The starting design was a nanobody directed against the cell division protein ZapE from Micrococcaceae, possibly a single domain of it. Because all structures and binding effects were computed, none has been confirmed by experiment.

Target sequence: MDREPEPPVLRHGRVIVPGTARQLAVYGLFPPSPIQHRELQGANRIFRAKASEPELLWISFDELCAADASAGDYRGLAAGAELWVIDGVPAPESTDAGRQAEAWERFAEVLRELAAAKVALFVVGARPMDWAAASATAPDAGLRGTFPEIHRLLARLERVKSDEAVAIERVSGS

Starting nanobody: EVQLVESGGGLVQAGGSLRLSCVASGISRGLLLMAWYRQPPGNERDWVATIGPLGTNYADSVKGRFTVSRDNAKNTLYLQMNSLEPEDTATYYCWDPLEDIWGQGTLVTVSS

Predicted structure:
Amino acid sequence: MDREPEPPVLRHGRVIVPGTARQLAVYGLFPPSPIQHRELQGANRIFRAKASEPELLWISFDELCAADASAGDYRGLAAGAELWVIDGVPAPESTDAGRQAEAWERFAEVLRELAAAKVALFVVGARPMDWAAASATAPDAGLRGTFPEIHRLLARLERVKSDEAVAIERVSGS
Amino acid sequence: EVQLVESGGGLVQAGGSLRLSCVASGISRGLLLMAWYRQPPGNERDWVATIGPLGTNYADSVKGRFTVSRDNAKNTLYLQMNSLEPEDTATYYCWDPLEDIWGQGTLVTVSS
Repeated sequence: MDREPEPPVLRHGRVIVPGTARQLAVYGLFPPSPIQHRELQGANRIFRAKASEPELLWISFDELCAADASAGDYRGLAAGAELWVIDGVPAPESTDAGRQAEAWERFAEVLRELAAAKVALFVVGARPMDWAAASATAPDAGLRGTFPEIHRLLARLERVKSDEAVAIERVSGS
Repeated sequence: EVQLVESGGGLVQAGGSLRLSCVASGISRGLLLMAWYRQPPGNERDWVATIGPLGTNYADSVKGRFTVSRDNAKNTLYLQMNSLEPEDTATYYCWDPLEDIWGQGTLVTVSS
């Protein structure tokens, strides 16, 4: 066997756009209420999760990718739950240089840790998330490397772009 | 390798009850997200119910009559069906959306 082992990638979960309640409900995912919010102690900071159950962590992109978060934080969080929902993921093609670029570097670190820990992941954002296309027009060299890595880490996850995955369900008032 | 096997289907009179089981094997992470679908004769598969870490959700047509539950110690998903109607006649499938696998199905026939 002449090839080196491929680095881990996410293998289970979905990338969901625009993240409607209907889309999420098909997977048993309900937007958490404020009473479900929890504080999780990281290495040197507290993370505010929208839900934290023994099986599930639901947390926003902004909270995870804050400037003071680190790989050690993510490794600890990844060990605690087998299923994650990361919501509020911005459109990568609208990224400004600076702080947003650094947030994407942290997002890539999150994904590397989740892939290594074999966590199932739902990535939820309001607008299309095409990291490969965004890489071609990225404003700095860091993003031109980071966006292809994010694309690779998520490439095996099925994408849900509209209500097409639930198009056969009857419309209801629930 | 993950496998799902449904059982418990059969013939039942309208108004009756039936409990379906779905036994999972080869699952290392437990029954994190599981769903029931049904396929009426000559029709497409329709979503019935989903159970996950935050609770359950049901199609409007079965709310109040069907209950999904799971027993992780037995790696088994259940669907309790009460107040059955002829329109509930279908082959019922369990689905693991994380592994993206389906069982072979179990037939439920509700007679008037």

Residues are numbered sequentially along each chain, without an antibody numbering scheme. In the binder's CDR1, R29 hydrogen-bonded to target H12, L32 lay against target E55 and E82, and L33 met target Y27, L83 and F122. CDR2 covered the target's V26–G28 segment, F30, L56 and W58, while framework R70 formed a salt bridge with target E55. CDR3 reached target H12, R14, Y27, A120 and F122. Each round altered the binder and was compared with the parent sequence, the best design up to that point.

## Round 1: R29→S

R29→S shortened the CDR1 residue that hydrogen-bonded to and rested on target H12. The variant appeared, by prediction, to bind less strongly than the parent sequence. Serine made no stable contact, and binder E99 also lost its hydrogen bond to H12. The side chain was probably too small to cover the histidine.

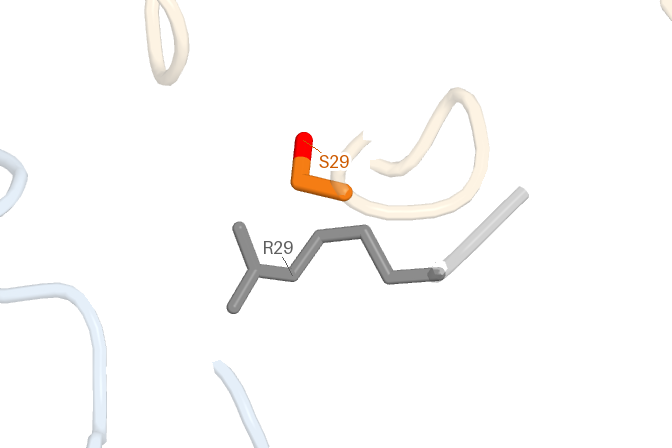
R29→S, with the old binder overlaid on the new pose, the old side chain gray and the new one orange; target residues, blue in close-ups, are too distant to appear here. Only one of the repeated predictions is pictured each time, with dashes for its possible hydrogen bonds; the text goes by what most predictions agree on, which may be fewer bonds.

## Round 2: T50→M

T50→M replaced a CDR2 threonine that touched target V26, Y27 and G28 and hydrogen-bonded to the V26 backbone. The substitution left an equally good predicted binder, and the parent sequence was retained. Methionine kept V26 and G28 but gave up Y27 and the hydrogen bond, while binder R29 lost target H12. The threonine hydroxyl thus seemed dispensable.

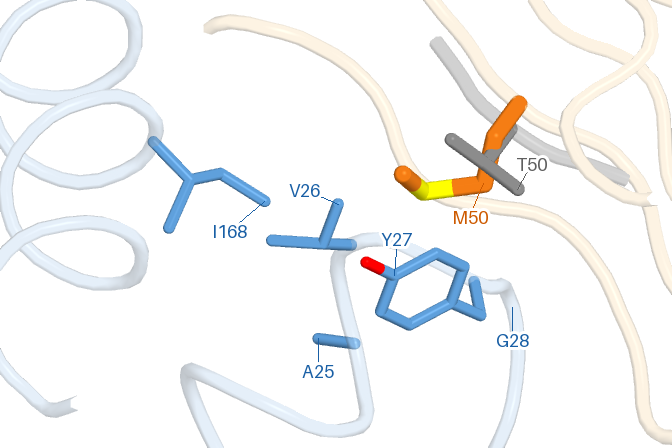
T50→M beside target A25, V26, Y27 and G28.

## Round 3: L33→Q

L33→Q placed an amide where CDR1 leucine had met target Y27, L83 and F122. The computed verdict was much worse binding. Glutamine kept those neighbors and added a hydrogen bond to the Y27 backbone, although binder R29 lost its bond to target H12. Burying a polar group among hydrophobic side chains likely cost more than the new bond returned.

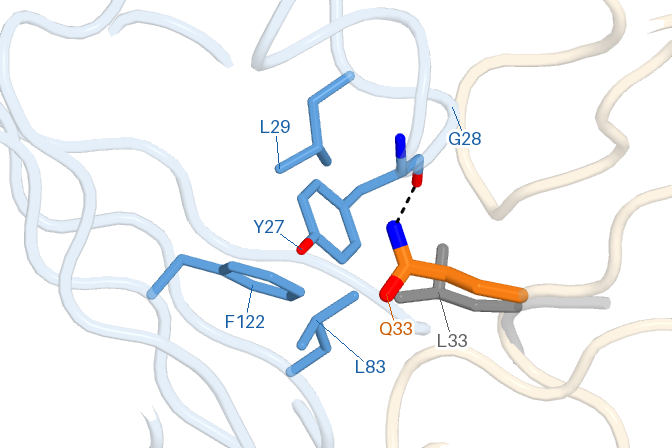
L33→Q with target Y27, L83 and F122.

## Round 4: R29→T

R29→T exchanged the arginine on target H12 for a small, branched residue. The variant probably bound about as well, according to the prediction, and was not adopted. Threonine still lay against H12, though the hydrogen bonds to it from binder positions 29 and 99 disappeared. Comparison with serine suggested that covering the ring mattered more than bonding to it.

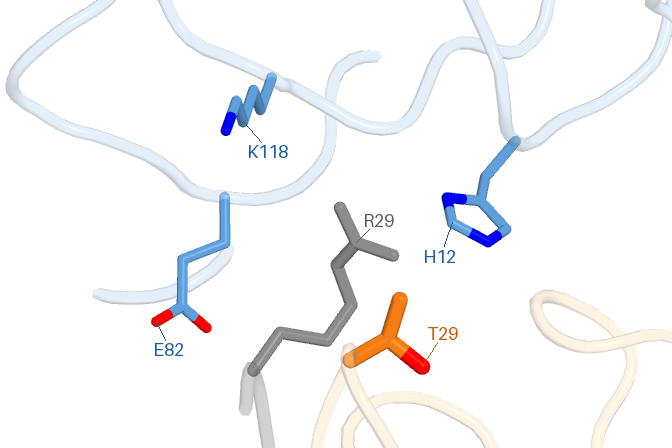
R29→T near target H12, E82 and K118.

## Round 5: L33→F

L33→F enlarged the leucine that sat against target Y27, L83 and F122. On this prediction, binding would be far weaker. Phenylalanine touched target Y27, L29 and L83 but not F122, and binder R29 and E99 lost their interactions with target H12. Together with the glutamine result, this implied that the site required leucine's shape as well as its hydrophobicity.

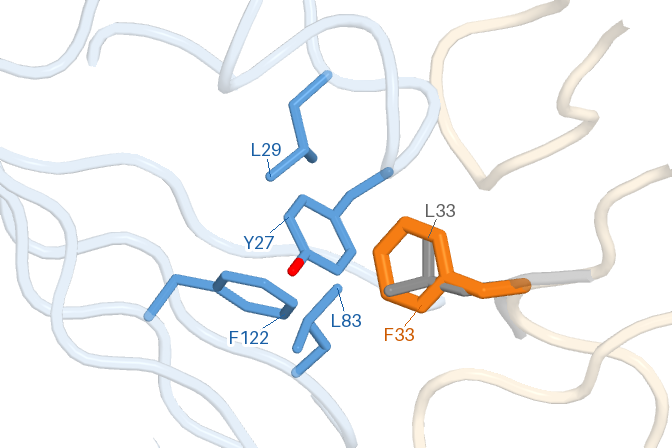
L33→F among target Y27, L29, L83 and F122.

## Round 6: T56→I

T56→I altered a CDR2 residue that only grazed target F30. The modeled variant seemed to bind more strongly and became the parent sequence. Isoleucine itself had no persistent target contact. However, binder W47 settled onto target A25 and V26, and binder N57 gained a hydrogen bond to the A25 backbone. Binder R29 no longer lay against target H12, nor binder L33 against target L83. The benefit was probably indirect, through a reseating of CDR2.

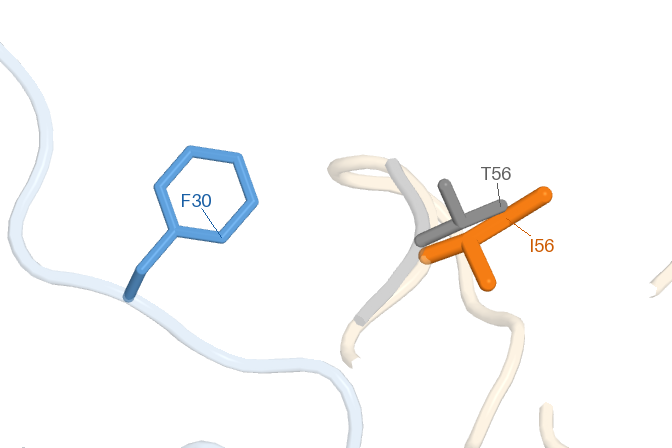
T56→I and target F30.

## Round 7: R29→F

R29→F removed an arginine that now hydrogen-bonded to target H12 and the backbone of target K118. The substitution left a stronger predicted binder and was carried forward. Phenylalanine lay against target H12, E82 and A120; binder L32 gained target L83, while binder P53 lost target E55. A broad nonpolar ring apparently suited this surface better than a flexible, charged chain.

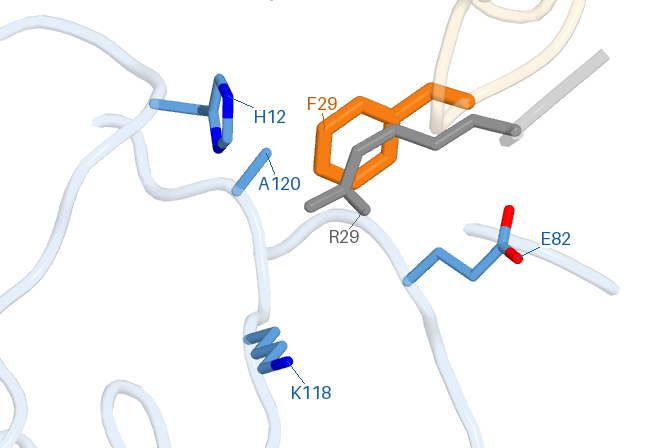
R29→F with target H12, E82, K118 and A120.

## Round 8: F29→K/I56→T

F29→K/I56→T replaced the ring on target H12, E82 and A120 and restored threonine at a position with no lasting contact. In the computed comparison, binding worsened. Lysine only hydrogen-bonded to the backbone of target K118, and threonine brushed target F30. Binder W47 left target A25 and V26, although binder R70 regained its salt bridge with target E55. Both substitutions removed earlier gains, and their shares could not be separated.

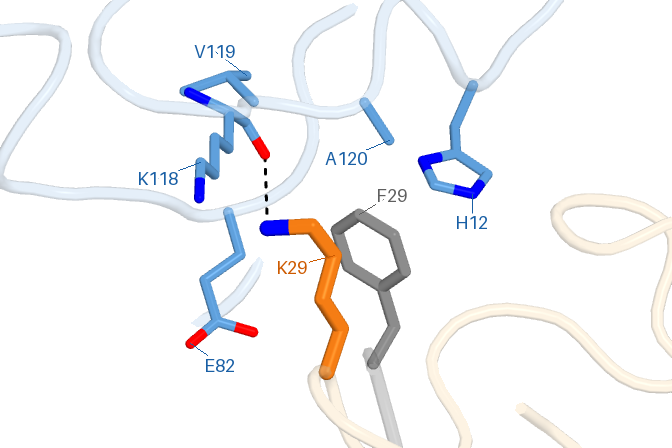
F29→K near target H12, E82, K118 and A120.

## Round 9: L33→R/D100→S

L33→R/D100→S changed the leucine on target Y27 and F122, together with a CDR3 aspartate that formed salt bridges with target R14 and R170 and lay near target E158. The variant was predicted to bind far worse. It could not be placed reliably, so its contacts were unknown. A charge at hydrophobic position 33 was a plausible cause, but neither substitution was tested alone.

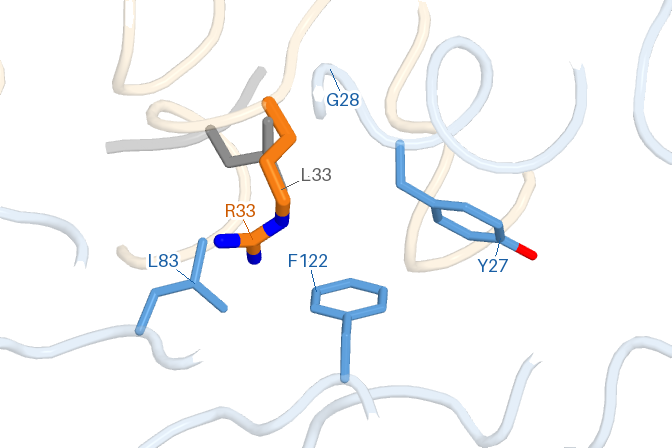
L33→R with target Y27, G28, L83 and F122.

## Round 10: G55→D/P97→A

G55→D/P97→A altered a CDR2 glycine at the edge of target F30 and a CDR3 proline that rested on target Y27 and hydrogen-bonded through its backbone to target R14. On this prediction, the pair would weaken binding. Alanine preserved both interactions and aspartate lay against F30. However, binder L54 lost F30 and binder N57 lost its bond to target A25. This suggested a disturbed CDR2, without isolating either substitution.

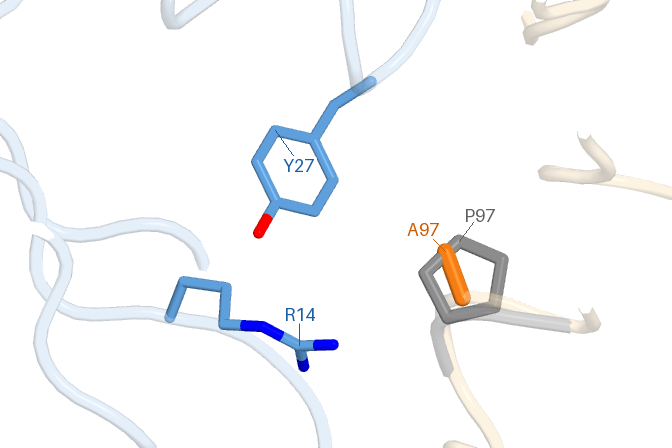
P97→A beside target R14 and Y27.

## Round 11: P53→L

P53→L replaced the CDR2 proline seated on target L56 and L83. The variant seemed, in the model, to bind much less strongly than the parent sequence. Leucine kept L56 and reached target E55 but lost L83. Proline's compact ring probably both fitted this hydrophobic spot and held the loop in shape.

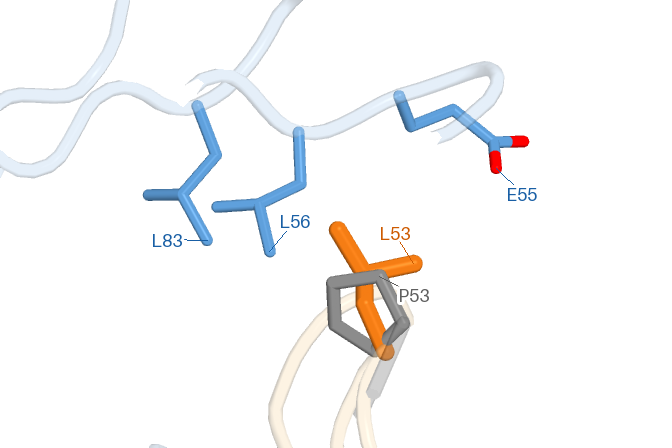
P53→L with target E55, L56 and L83.

## Round 12: G55→D

G55→D was made alone, at the glycine that skimmed target F30. It left a weaker predicted binder. Aspartate made only marginal contact with target G28 and F30, and binder L54 and N57 both lost F30. Glycine may have allowed a turn that positioned its neighbors. This substitution could therefore account for the decline in round 10, leaving the effect of P97→A unresolved.

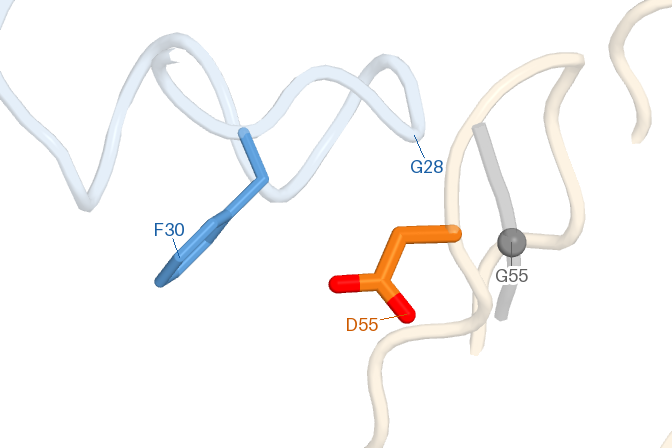
G55→D near target G28 and F30.

## Round 13: D100→N

D100→N neutralized the aspartate that paired with target R14 and R170 but lay close to the like-charged target E158. Predicted binding held steady, and the parent sequence was kept. Asparagine gave up the salt bridges and hydrogen-bonded to E158. In this area of mixed charge, lost attraction was probably offset by relieved repulsion and the new bond.

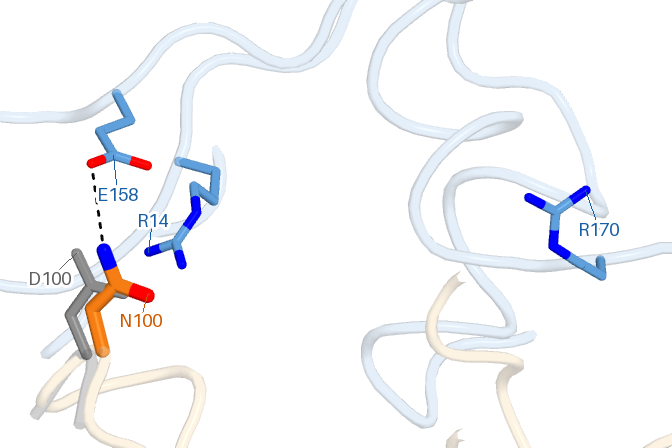
D100→N among target R14, E158 and R170.

## Round 14: L33→S/L98→Y

L33→S/L98→Y changed the CDR1 leucine on target Y27 and F122 and the CDR3 leucine on target A120 and F122. The prediction indicated that this variant probably bound far worse. No dependable binding arrangement emerged. Shrinking one side chain and enlarging the other may have spoiled the fit around F122. Since position 33 had already proved sensitive, the tyrosine could not be judged separately.

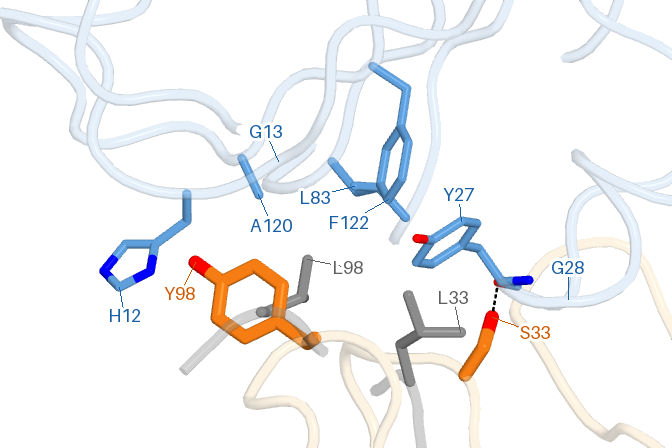
L33→S/L98→Y with target H12, Y27, L83, A120 and F122.

## Round 15: T50→N

T50→N returned to the threonine that covered target V26–G28 and bonded to the V26 backbone. On this prediction, binding would be essentially unchanged, so threonine stayed. Asparagine kept the hydrogen bond but lay against G28 alone. Binder L33 gained target L29 and L83, binder L54 traded target F30 for E53, and binder W47 left target A25 and V26. These shifts apparently balanced, consistent with the tolerance seen for methionine.

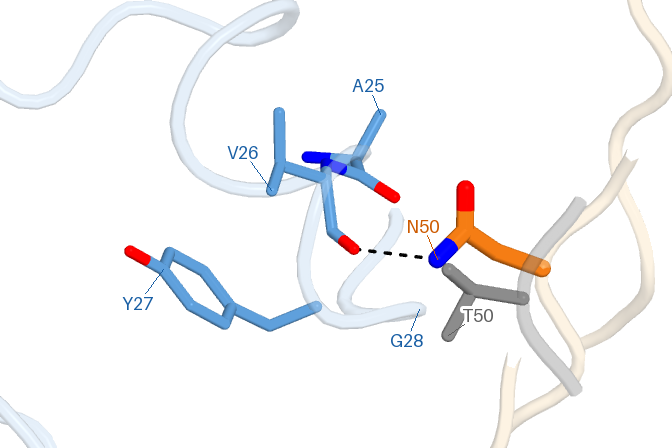
T50→N beside target A25, V26, Y27 and G28.

## Round 16: L54→F

L54→F enlarged the CDR2 leucine that touched target L29, F30, L56 and W58. The modeled variant seemed to bind much less strongly. Phenylalanine kept all but L29, while binder W47 lost target A25 and binder N57 lost its hydrogen bond there. The rigid ring was probably too bulky for the site and displaced the loop.

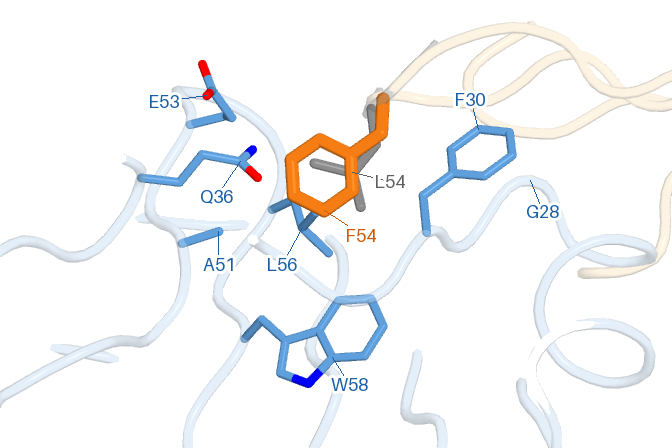
L54→F with target F30, E53, L56 and W58.

## Round 17: E99→Y

E99→Y replaced a CDR3 glutamate that made only slight contact with target H12. It left a much weaker predicted binder. Tyrosine rested on H12, and binder L33 gained target L83 but lost target Y27. Binder L32 lost L83, and binder W47 lost target A25. A ring next to the histidine already covered by binder F29 may have shifted the nanobody, although the contacts did not clearly explain so large a decline.

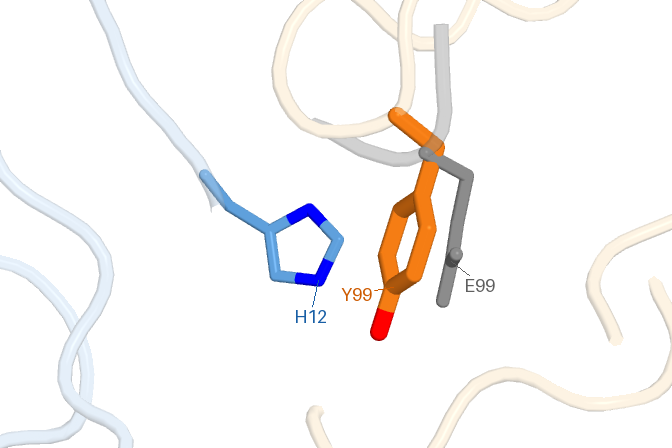
E99→Y and target H12.

## Round 18: N57→S/W95→L

N57→S/W95→L shortened a CDR2 asparagine that touched target A25 and F30 and bonded to the A25 backbone, along with a CDR3 tryptophan lying on target Y27 and E169. The computed verdict was improved binding, and both substitutions were kept. Serine preserved the asparagine's interactions, whereas leucine made no consistent contact. Binder L98 gained a backbone hydrogen bond to target H12, and binder L33 lost Y27. Reduced bulk may have let the loops settle, but neither substitution could be credited alone.

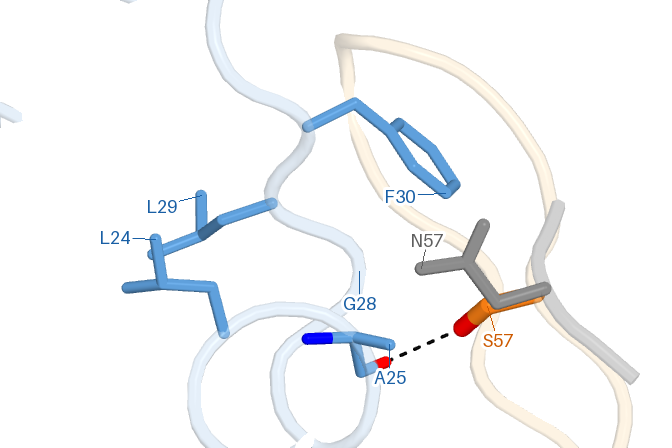
N57→S near target A25, G28, L29 and F30.

## Final design

The best design came from round 18 and carried R29→F/T56→I/N57→S/W95→L. It was predicted to bind far better than the starting design, with a confidently modeled interface.

Final nanobody: EVQLVESGGGLVQAGGSLRLSCVASGISFGLLLMAWYRQPPGNERDWVATIGPLGISYADSVKGRFTVSRDNAKNTLYLQMNSLEPEDTATYYCLDPLEDIWGQGTLVTVSS

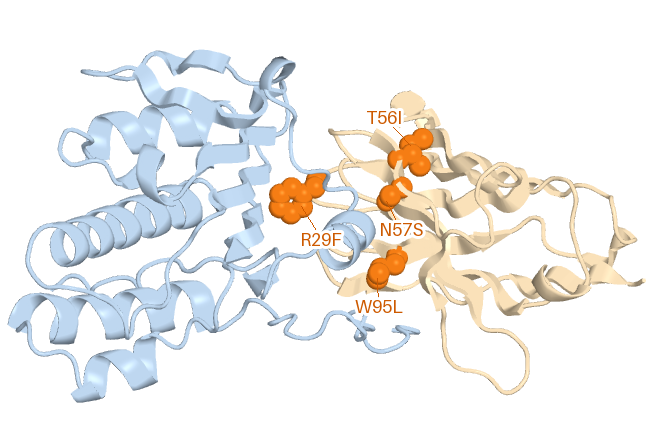
The final complex, with the target pale blue, the binder pale orange and the side chains that differ from the start shown as orange spheres.

The predictions favored closely fitted nonpolar side chains at the center of the interface. These were binder L33 on target F122, P53 on target L56 and L83, and L54 on target L29, L56 and W58. Binder L98 also covered target A120 and F122, though it was never varied alone. At binder position 29, an aromatic ring against target H12 and A120 was preferred.

Along the target's A25–F30 stretch, the favored arrangement combined binder W47 with backbone hydrogen bonds from T50 and S57, supported by glycine at 55 and isoleucine at 56. In CDR3, the backbones of P97 and L98 bonded to target R14 and H12, and tryptophan at 95 was not required. Position 50 also accepted methionine or asparagine, and position 100 accepted asparagine.

The predictions argued against polar or aromatic residues at binder position 33, leucine at 53, phenylalanine at 54, aspartate at 55 and tyrosine at 99. An added hydrogen bond or a larger ring did not help when it came at the expense of the existing hydrophobic fit.